# Minibinder variants against an Mrr domain-containing protein

The target is a bacterial restriction endonuclease type IV Mrr domain-containing protein.

Target sequence: MLKAIEEKLGLRFVEGAKLPGIEVRPDGIDPEKQVVVEAYAHIGKLKGAQNHKVKADLLKLAYIEKKLGVGWRKIMCFGSSEAAAFLQGKSWAAEAARVFSIEVHVEPLSSEQSQSVKAAQKRQRMVNEA

Starting binder sequence: NEKIPIPPEMRRRAIDWLKELKRLDAAAFYLFQALFRRDGSPYFLSIFARAEREVAVDEAASGGQ

This is the structural model for those sequences.
């Protein structure tokens, strides 16, 4: 997912890159092109805990922009259209994304990859209980 | 939903980010707050109030006795 958006947008994410005066670590950062990316691979509708994660990511991106200043692109990247819809509709979170110029990108997984991710999500719930 | 459980670490980090946002760009802080009020997200209202209070306490401590 991060590799897919990296290739699509011609970015080069740098592992472990530190931003001046910032201890927060985005999922992807390209300092030369001034792009920060938060990624979320969840497939299906977002529930309460997943909503909290996305809301925290919006705040994180807005905070990063204010520390970095001029010209940085802020991207939320989702692995499914259903998850991305949370930020593309009429919700307050969607309004916040638009107001703070946070781009919403979807890098869809293949049907085979999507089945694998869904199986992992279900299996992870069962393993946590086992 | 006012009572959805969240990890205390996530709440603490959000408050800290809001404190820094207010120091860096108060207009952005109040715009975020206004959006959260319009959507009726009461638990997020509490973290904005907490961040404002903590900034005020921090500034009083640094400027006073």

Nothing here was measured: all structures and outcomes are computed predictions.

## 1. Variant M10H

After M10H, does the binder attach to the target better than the starting design?

Prediction: No, it is expected to attach less well. Binder position 10 lies in helix 1, where a polar ring replaces flexible, hydrophobic methionine. Neither design can be placed reliably on the target, so contacts cannot explain the decline. The starting design remains the template, the best design so far and the basis for the next mutation.

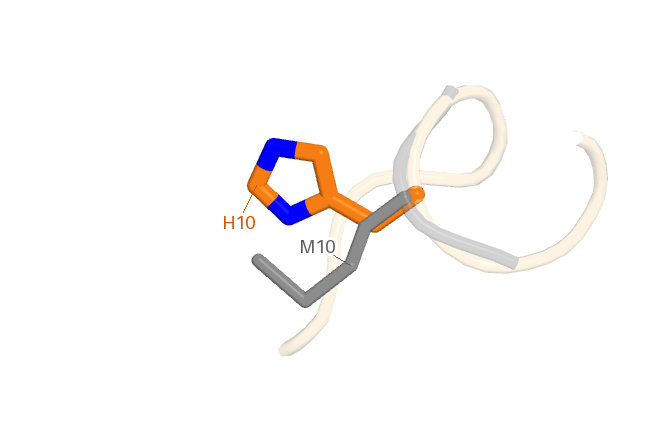
M10H, with the old binder laid onto the new pose, the old side chain gray and the new one orange; target residues, blue in close-ups, are too distant to draw here. In every panel, a dashed line is a polar contact in that particular model; the description keeps to bonds found in a majority of the models.

## 2. Variant L21I

Does L21I make the binder stickier to the target?

Prediction: Yes, it is modelled as far stickier. The binder now takes up a defined position, with Ile21 in helix 1 resting against target Ala62 and Tyr63. Isoleucine is the same size as leucine but branches nearer the backbone, a shape that may fit this patch better. L21I enters the template.

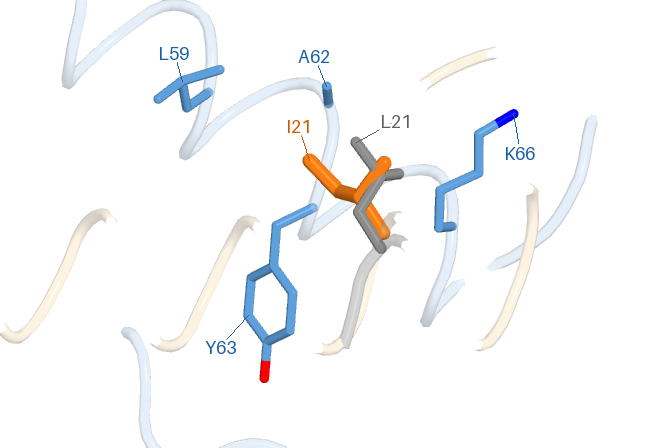
L21I with target Leu59, Ala62, Tyr63 and Lys66.

## 3. Variant W17D

How does W17D fare against the target compared with the template?

Prediction: It fares far worse. Trp17, in binder helix 1, lies against target Val24, Ala56, Leu59, Lys60 and Tyr63. With aspartate, no convincing complex emerges. A short, charged side chain probably cannot cover this broad, largely nonpolar surface. Trp17 stays.

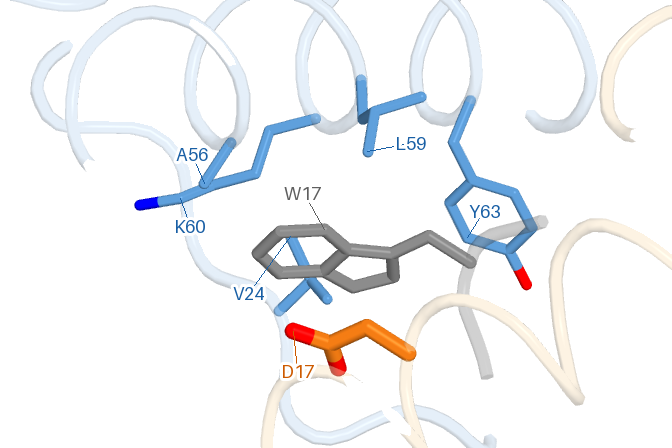
W17D with target Val24, Ala56, Leu59, Lys60 and Tyr63.

## 4. Variant D39Y

With D39Y, does the binder attach better than before?

Prediction: No, its computed attachment is far poorer. Asp39, in binder helix 2, forms a salt bridge with target Lys55 and touches target Trp92. Tyrosine still touches Trp92 and makes a backbone hydrogen bond to it, but the salt bridge is gone. Losing that charge pair is a likely cause, and the added bulk may contribute. Asp39 is kept.

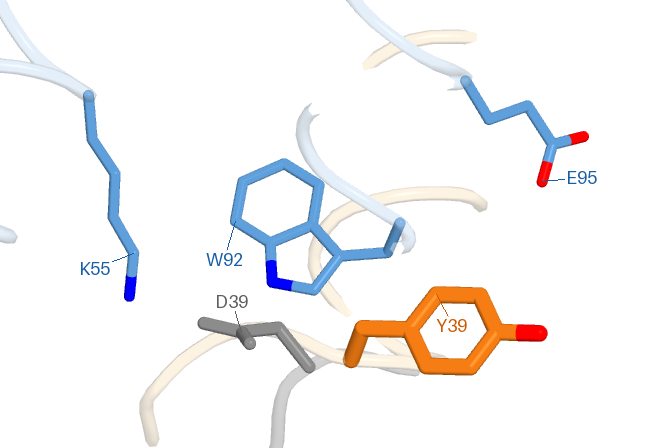
D39Y with target Lys55, Trp92 and Glu95.

## 5. Variant W17I

Is the binder stickier with W17I?

Prediction: No, it is expected to be far less sticky. The binder's tryptophan reaches across target Leu59, Lys60, Tyr63 and nearby residues, whereas isoleucine leaves the whole binding arrangement uncertain. Hydrophobicity alone seems insufficient here, and a broad, flat ring may be what matters. The template is unchanged.

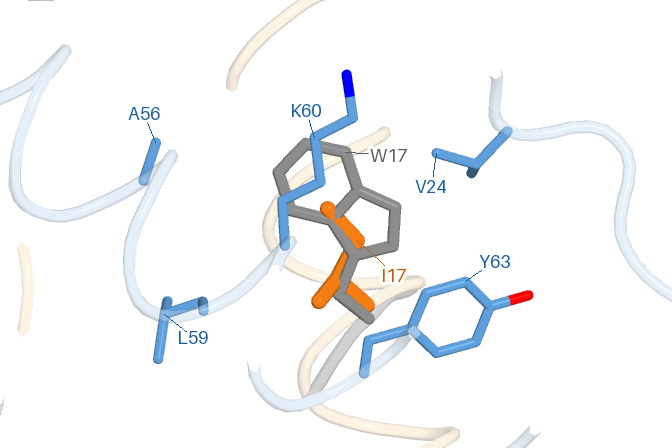
W17I laid onto the earlier design's pose, with target Val24, Ala56, Leu59, Lys60 and Tyr63.

## 6. Variant F44E

How does F44E compare with the template?

Prediction: It does far worse. Phe44, in binder helix 3, nestles against target His52, Lys55 and Ala56. Glutamate might seem a partner for the lysine, yet the variant has no dependable placement. The site probably needs a nonpolar surface against the histidine ring, the alanine and the lysine's hydrocarbon stem. Phe44 stays.

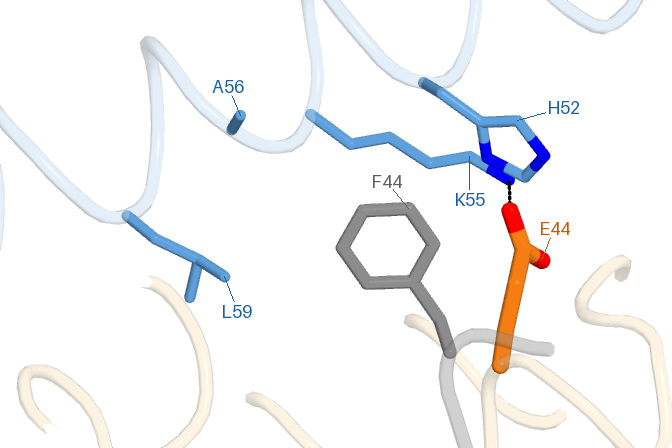
F44E with target His52, Lys55, Ala56 and Leu59.

## 7. Variant F32R

Does the binder attach better after F32R?

Prediction: No, it is modelled as attaching far less well. Phe32, in binder helix 2, meets target Leu59, Ala62 and Phe100, while the arginine variant finds no clear position on the target. Burying a charge among these nonpolar residues is likely to be costly. The mutation is dropped.

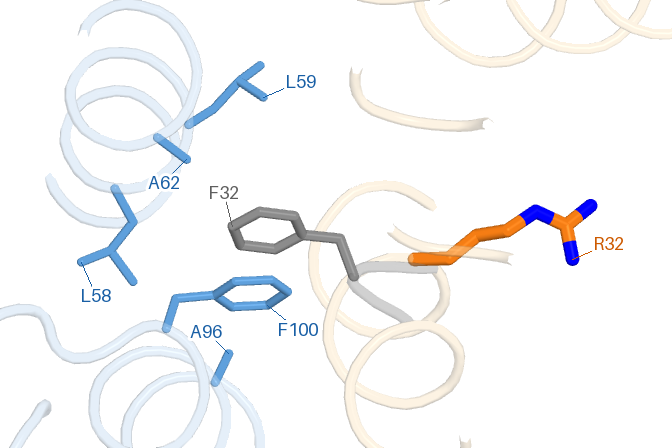
F32R with target Leu58, Leu59, Ala62, Ala96 and Phe100.

## 8. Variant F32L

Does F32L make the binder stickier?

Prediction: Yes, it is expected to be stickier. Binder Leu32 keeps phenylalanine's contacts with target Leu59 and Phe100 but no longer reaches Ala62. Elsewhere, binder Ile21 gains target Lys66, while binder Trp17 and Leu31 lose target Val24 and Phe100, respectively. A smaller hydrophobic side chain may let the helices settle together more comfortably. The template becomes L21I/F32L.

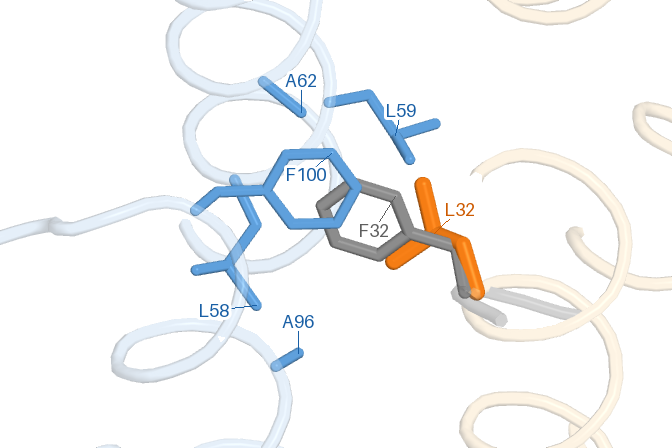
F32L with target Leu58, Leu59, Ala62, Ala96 and Phe100.

## 9. Variant F48W

How does F48W fare beside the template?

Prediction: It fares worse. Phe48, in binder helix 3, only grazes target Leu59, and tryptophan makes no lasting target contact. Binder Arg38 gains a hydrogen bond to the backbone of target Lys90, but binder Ile21 and Phe36 lose target Lys66 and Lys55, respectively. The larger ring may disturb the surrounding packing. Phe48 is retained.

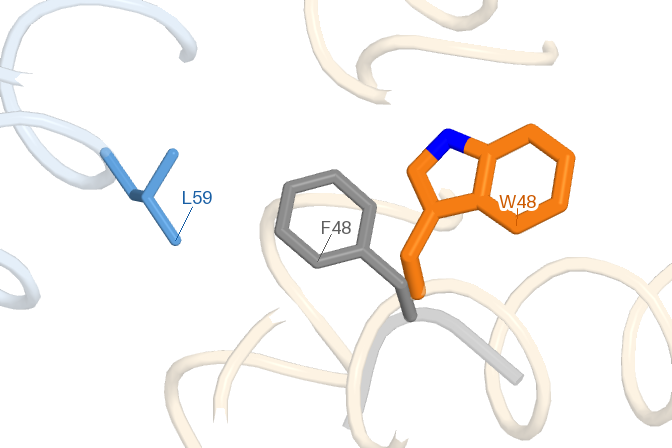
F48W with target Leu59.

## 10. Variant R38M

After R38M, is the binder better attached?

Prediction: No, computed attachment is about as before. Arg38, in binder helix 2, leans on target Trp92 and forms a salt bridge with target Glu95. Methionine preserves only the Trp92 contact, which suggests that this salt bridge adds little. The template keeps Arg38.

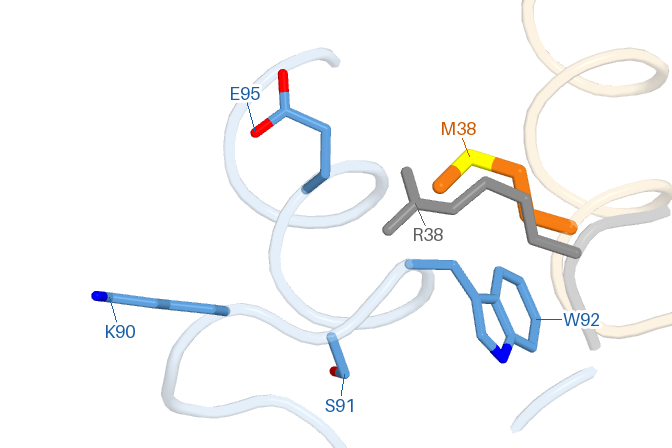
R38M with target Lys90, Ser91, Trp92 and Glu95.

## 11. Variant Y43Q

Does Y43Q give a stickier binder?

Prediction: Yes, it is modelled as far stickier. Tyr43, in binder helix 3, presses against target His52, which glutamine merely brushes. Binder Ile21 also loses contact with target Lys66. Removing the ring might relieve crowding near His52, but the contacts alone do not explain the gain. The template becomes L21I/F32L/Y43Q.

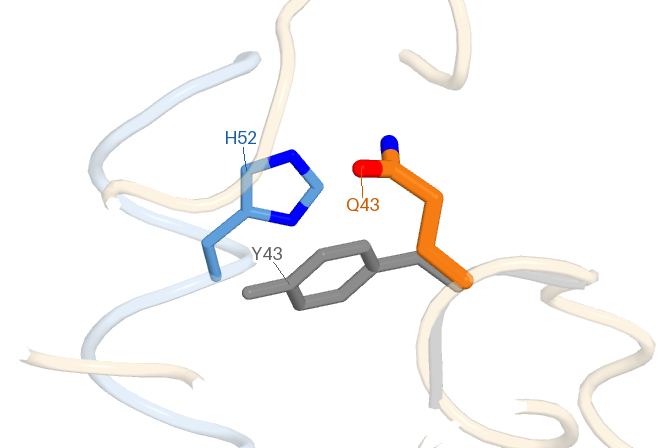
Y43Q with target His52.

## 12. Variant I6Y

How does I6Y perform relative to the template?

Prediction: It performs far worse. Ile6, in the binder's N-terminal loop, sits against target His52, which tyrosine hardly reaches. Binder Ile4 loses its contact with target Gly48 and its backbone hydrogen bond to His52, and binder Met10 loses His52 too. New contacts from binder Ile4, Trp17 and Ile21 to target Asn128, Val24 and Lys66, respectively, do not compensate. The bulky ring probably displaces the loop. Ile6 stays.

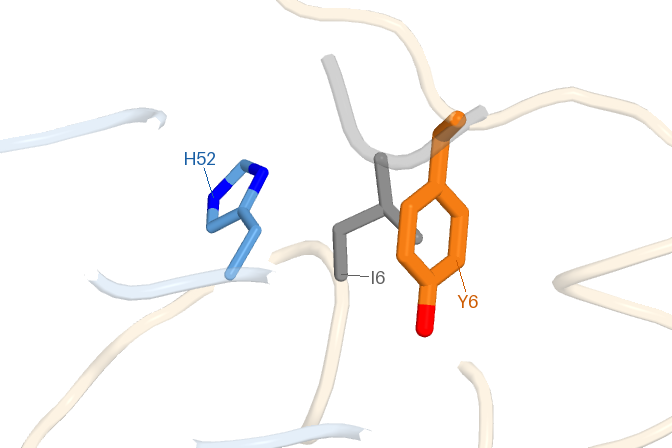
I6Y with target His52.

## 13. Variant I21V

Does I21V help the binder attach?

Prediction: No, it is expected to attach about as well. Binder Ile21 touches target Ala62 and Tyr63, while valine touches Tyr63 and Lys66. Binder Phe48 gains packing against target Leu59, and binder Leu35 loses target Trp92. Valine branches near the backbone like isoleucine, which may explain why both suit a site where leucine does poorly. Ile21 is kept.

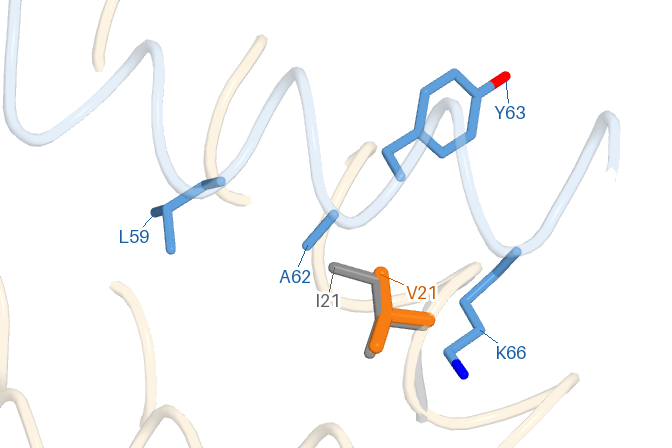
I21V with target Leu59, Ala62, Tyr63 and Lys66.

## 14. Variant L32F

Is the binder stickier after L32F?

Prediction: No, it is computed to be less sticky. Binder Leu32 meets target Leu59 and Phe100, and phenylalanine adds Leu58, Ala62 and Ala96. Binder Glu2 gains a hydrogen bond to target His52, and binder Ile21 regains target Lys66. However, binder Leu35 and Phe44 lose target Trp92 and Ala56, respectively. The ring may make its extra contacts at the expense of the overall fit, consistent with variant 8. Leu32 stays.

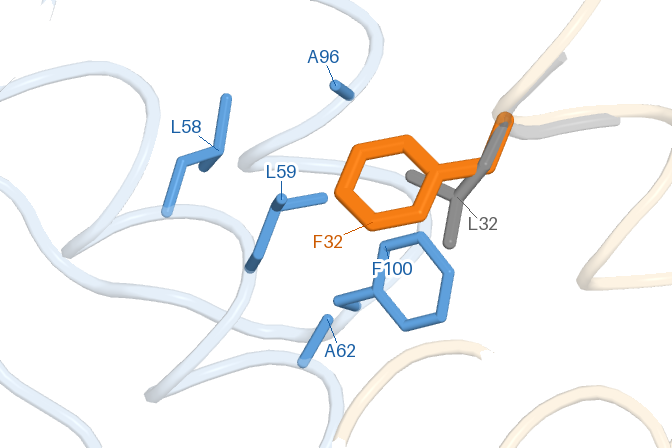
L32F with target Leu58, Leu59, Ala62, Ala96 and Phe100.

## 15. Variant W17Y

How does W17Y fare compared with the template?

Prediction: It fares about equally. Binder Tyr17 covers target Leu59, Lys60 and Tyr63, as tryptophan does in this template. Given the large losses with aspartate and isoleucine, an aromatic ring appears to be the important feature. The template retains Trp17.

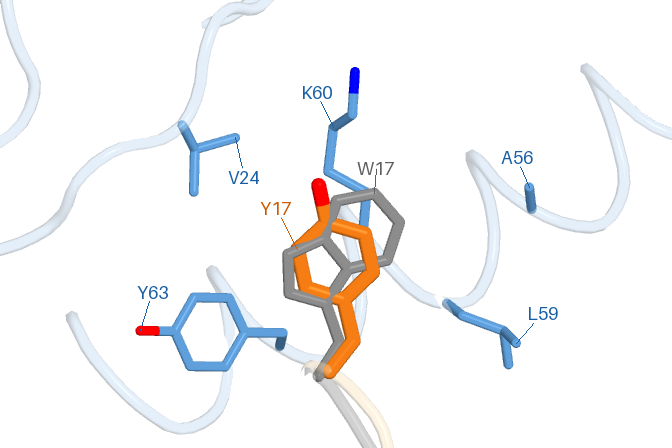
W17Y with target Val24, Ala56, Leu59, Lys60 and Tyr63.

## 16. Variant L24I

With L24I, does the binder attach any better?

Prediction: No, modelled attachment is much the same. At position 24 in binder helix 1, either side chain rests against target Lys66 and Lys67. Binder Ile21 gains target Lys66, while binder Leu35 loses target Trp92. The flexible lysines probably accommodate both shapes. Leu24 stays.

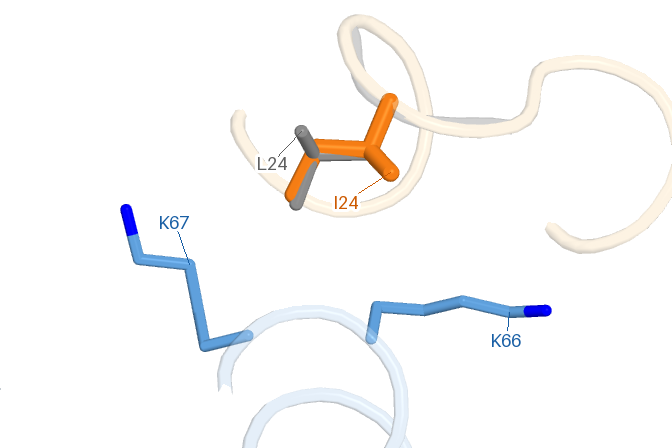
L24I with target Lys66 and Lys67.

## What the predictions favor

The best design is L21I/F32L/Y43Q, which has a confidently modelled interface and is predicted to bind far better than the start.

Final binder sequence: NEKIPIPPEMRRRAIDWLKEIKRLDAAAFYLLQALFRRDGSPQFLSIFARAEREVAVDEAASGGQ

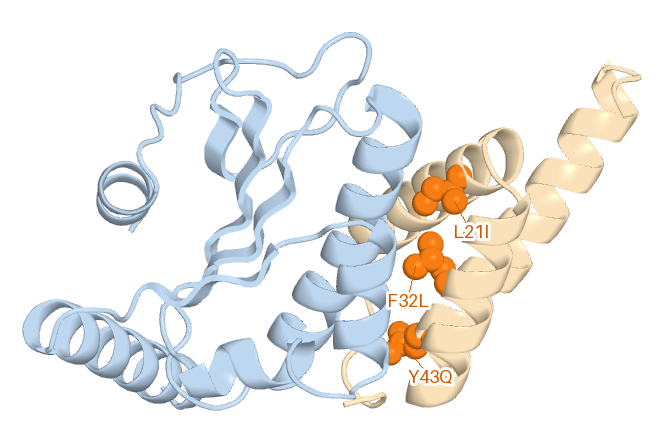
The whole final complex, with the target pale blue, the binder pale orange and the side chains changed by L21I/F32L/Y43Q as orange spheres.

The predictions favor a largely hydrophobic binder face around target Leu59. In helix 1, that means tryptophan or tyrosine at position 17 against target Leu59, Lys60 and Tyr63, isoleucine or valine at 21 beside Tyr63, and leucine or isoleucine at 24. In helix 2, leucine is preferred at 32 against target Leu59 and Phe100, and aspartate at 39 opposite target Lys55, while 38 accepts arginine or methionine. Binder Leu35 and Phe36 also contact target Trp92, though no variant tests them.

Around target His52, the predictions favor binder Ile6 in the loop, Phe44 in helix 3, and glutamine over tyrosine at 43. They disfavor the charges tried at binder positions 17, 32 and 44, loss of the aromatic ring at 17, leucine at 21, and bulkier aromatic replacements at 6, 32, 39 and 48.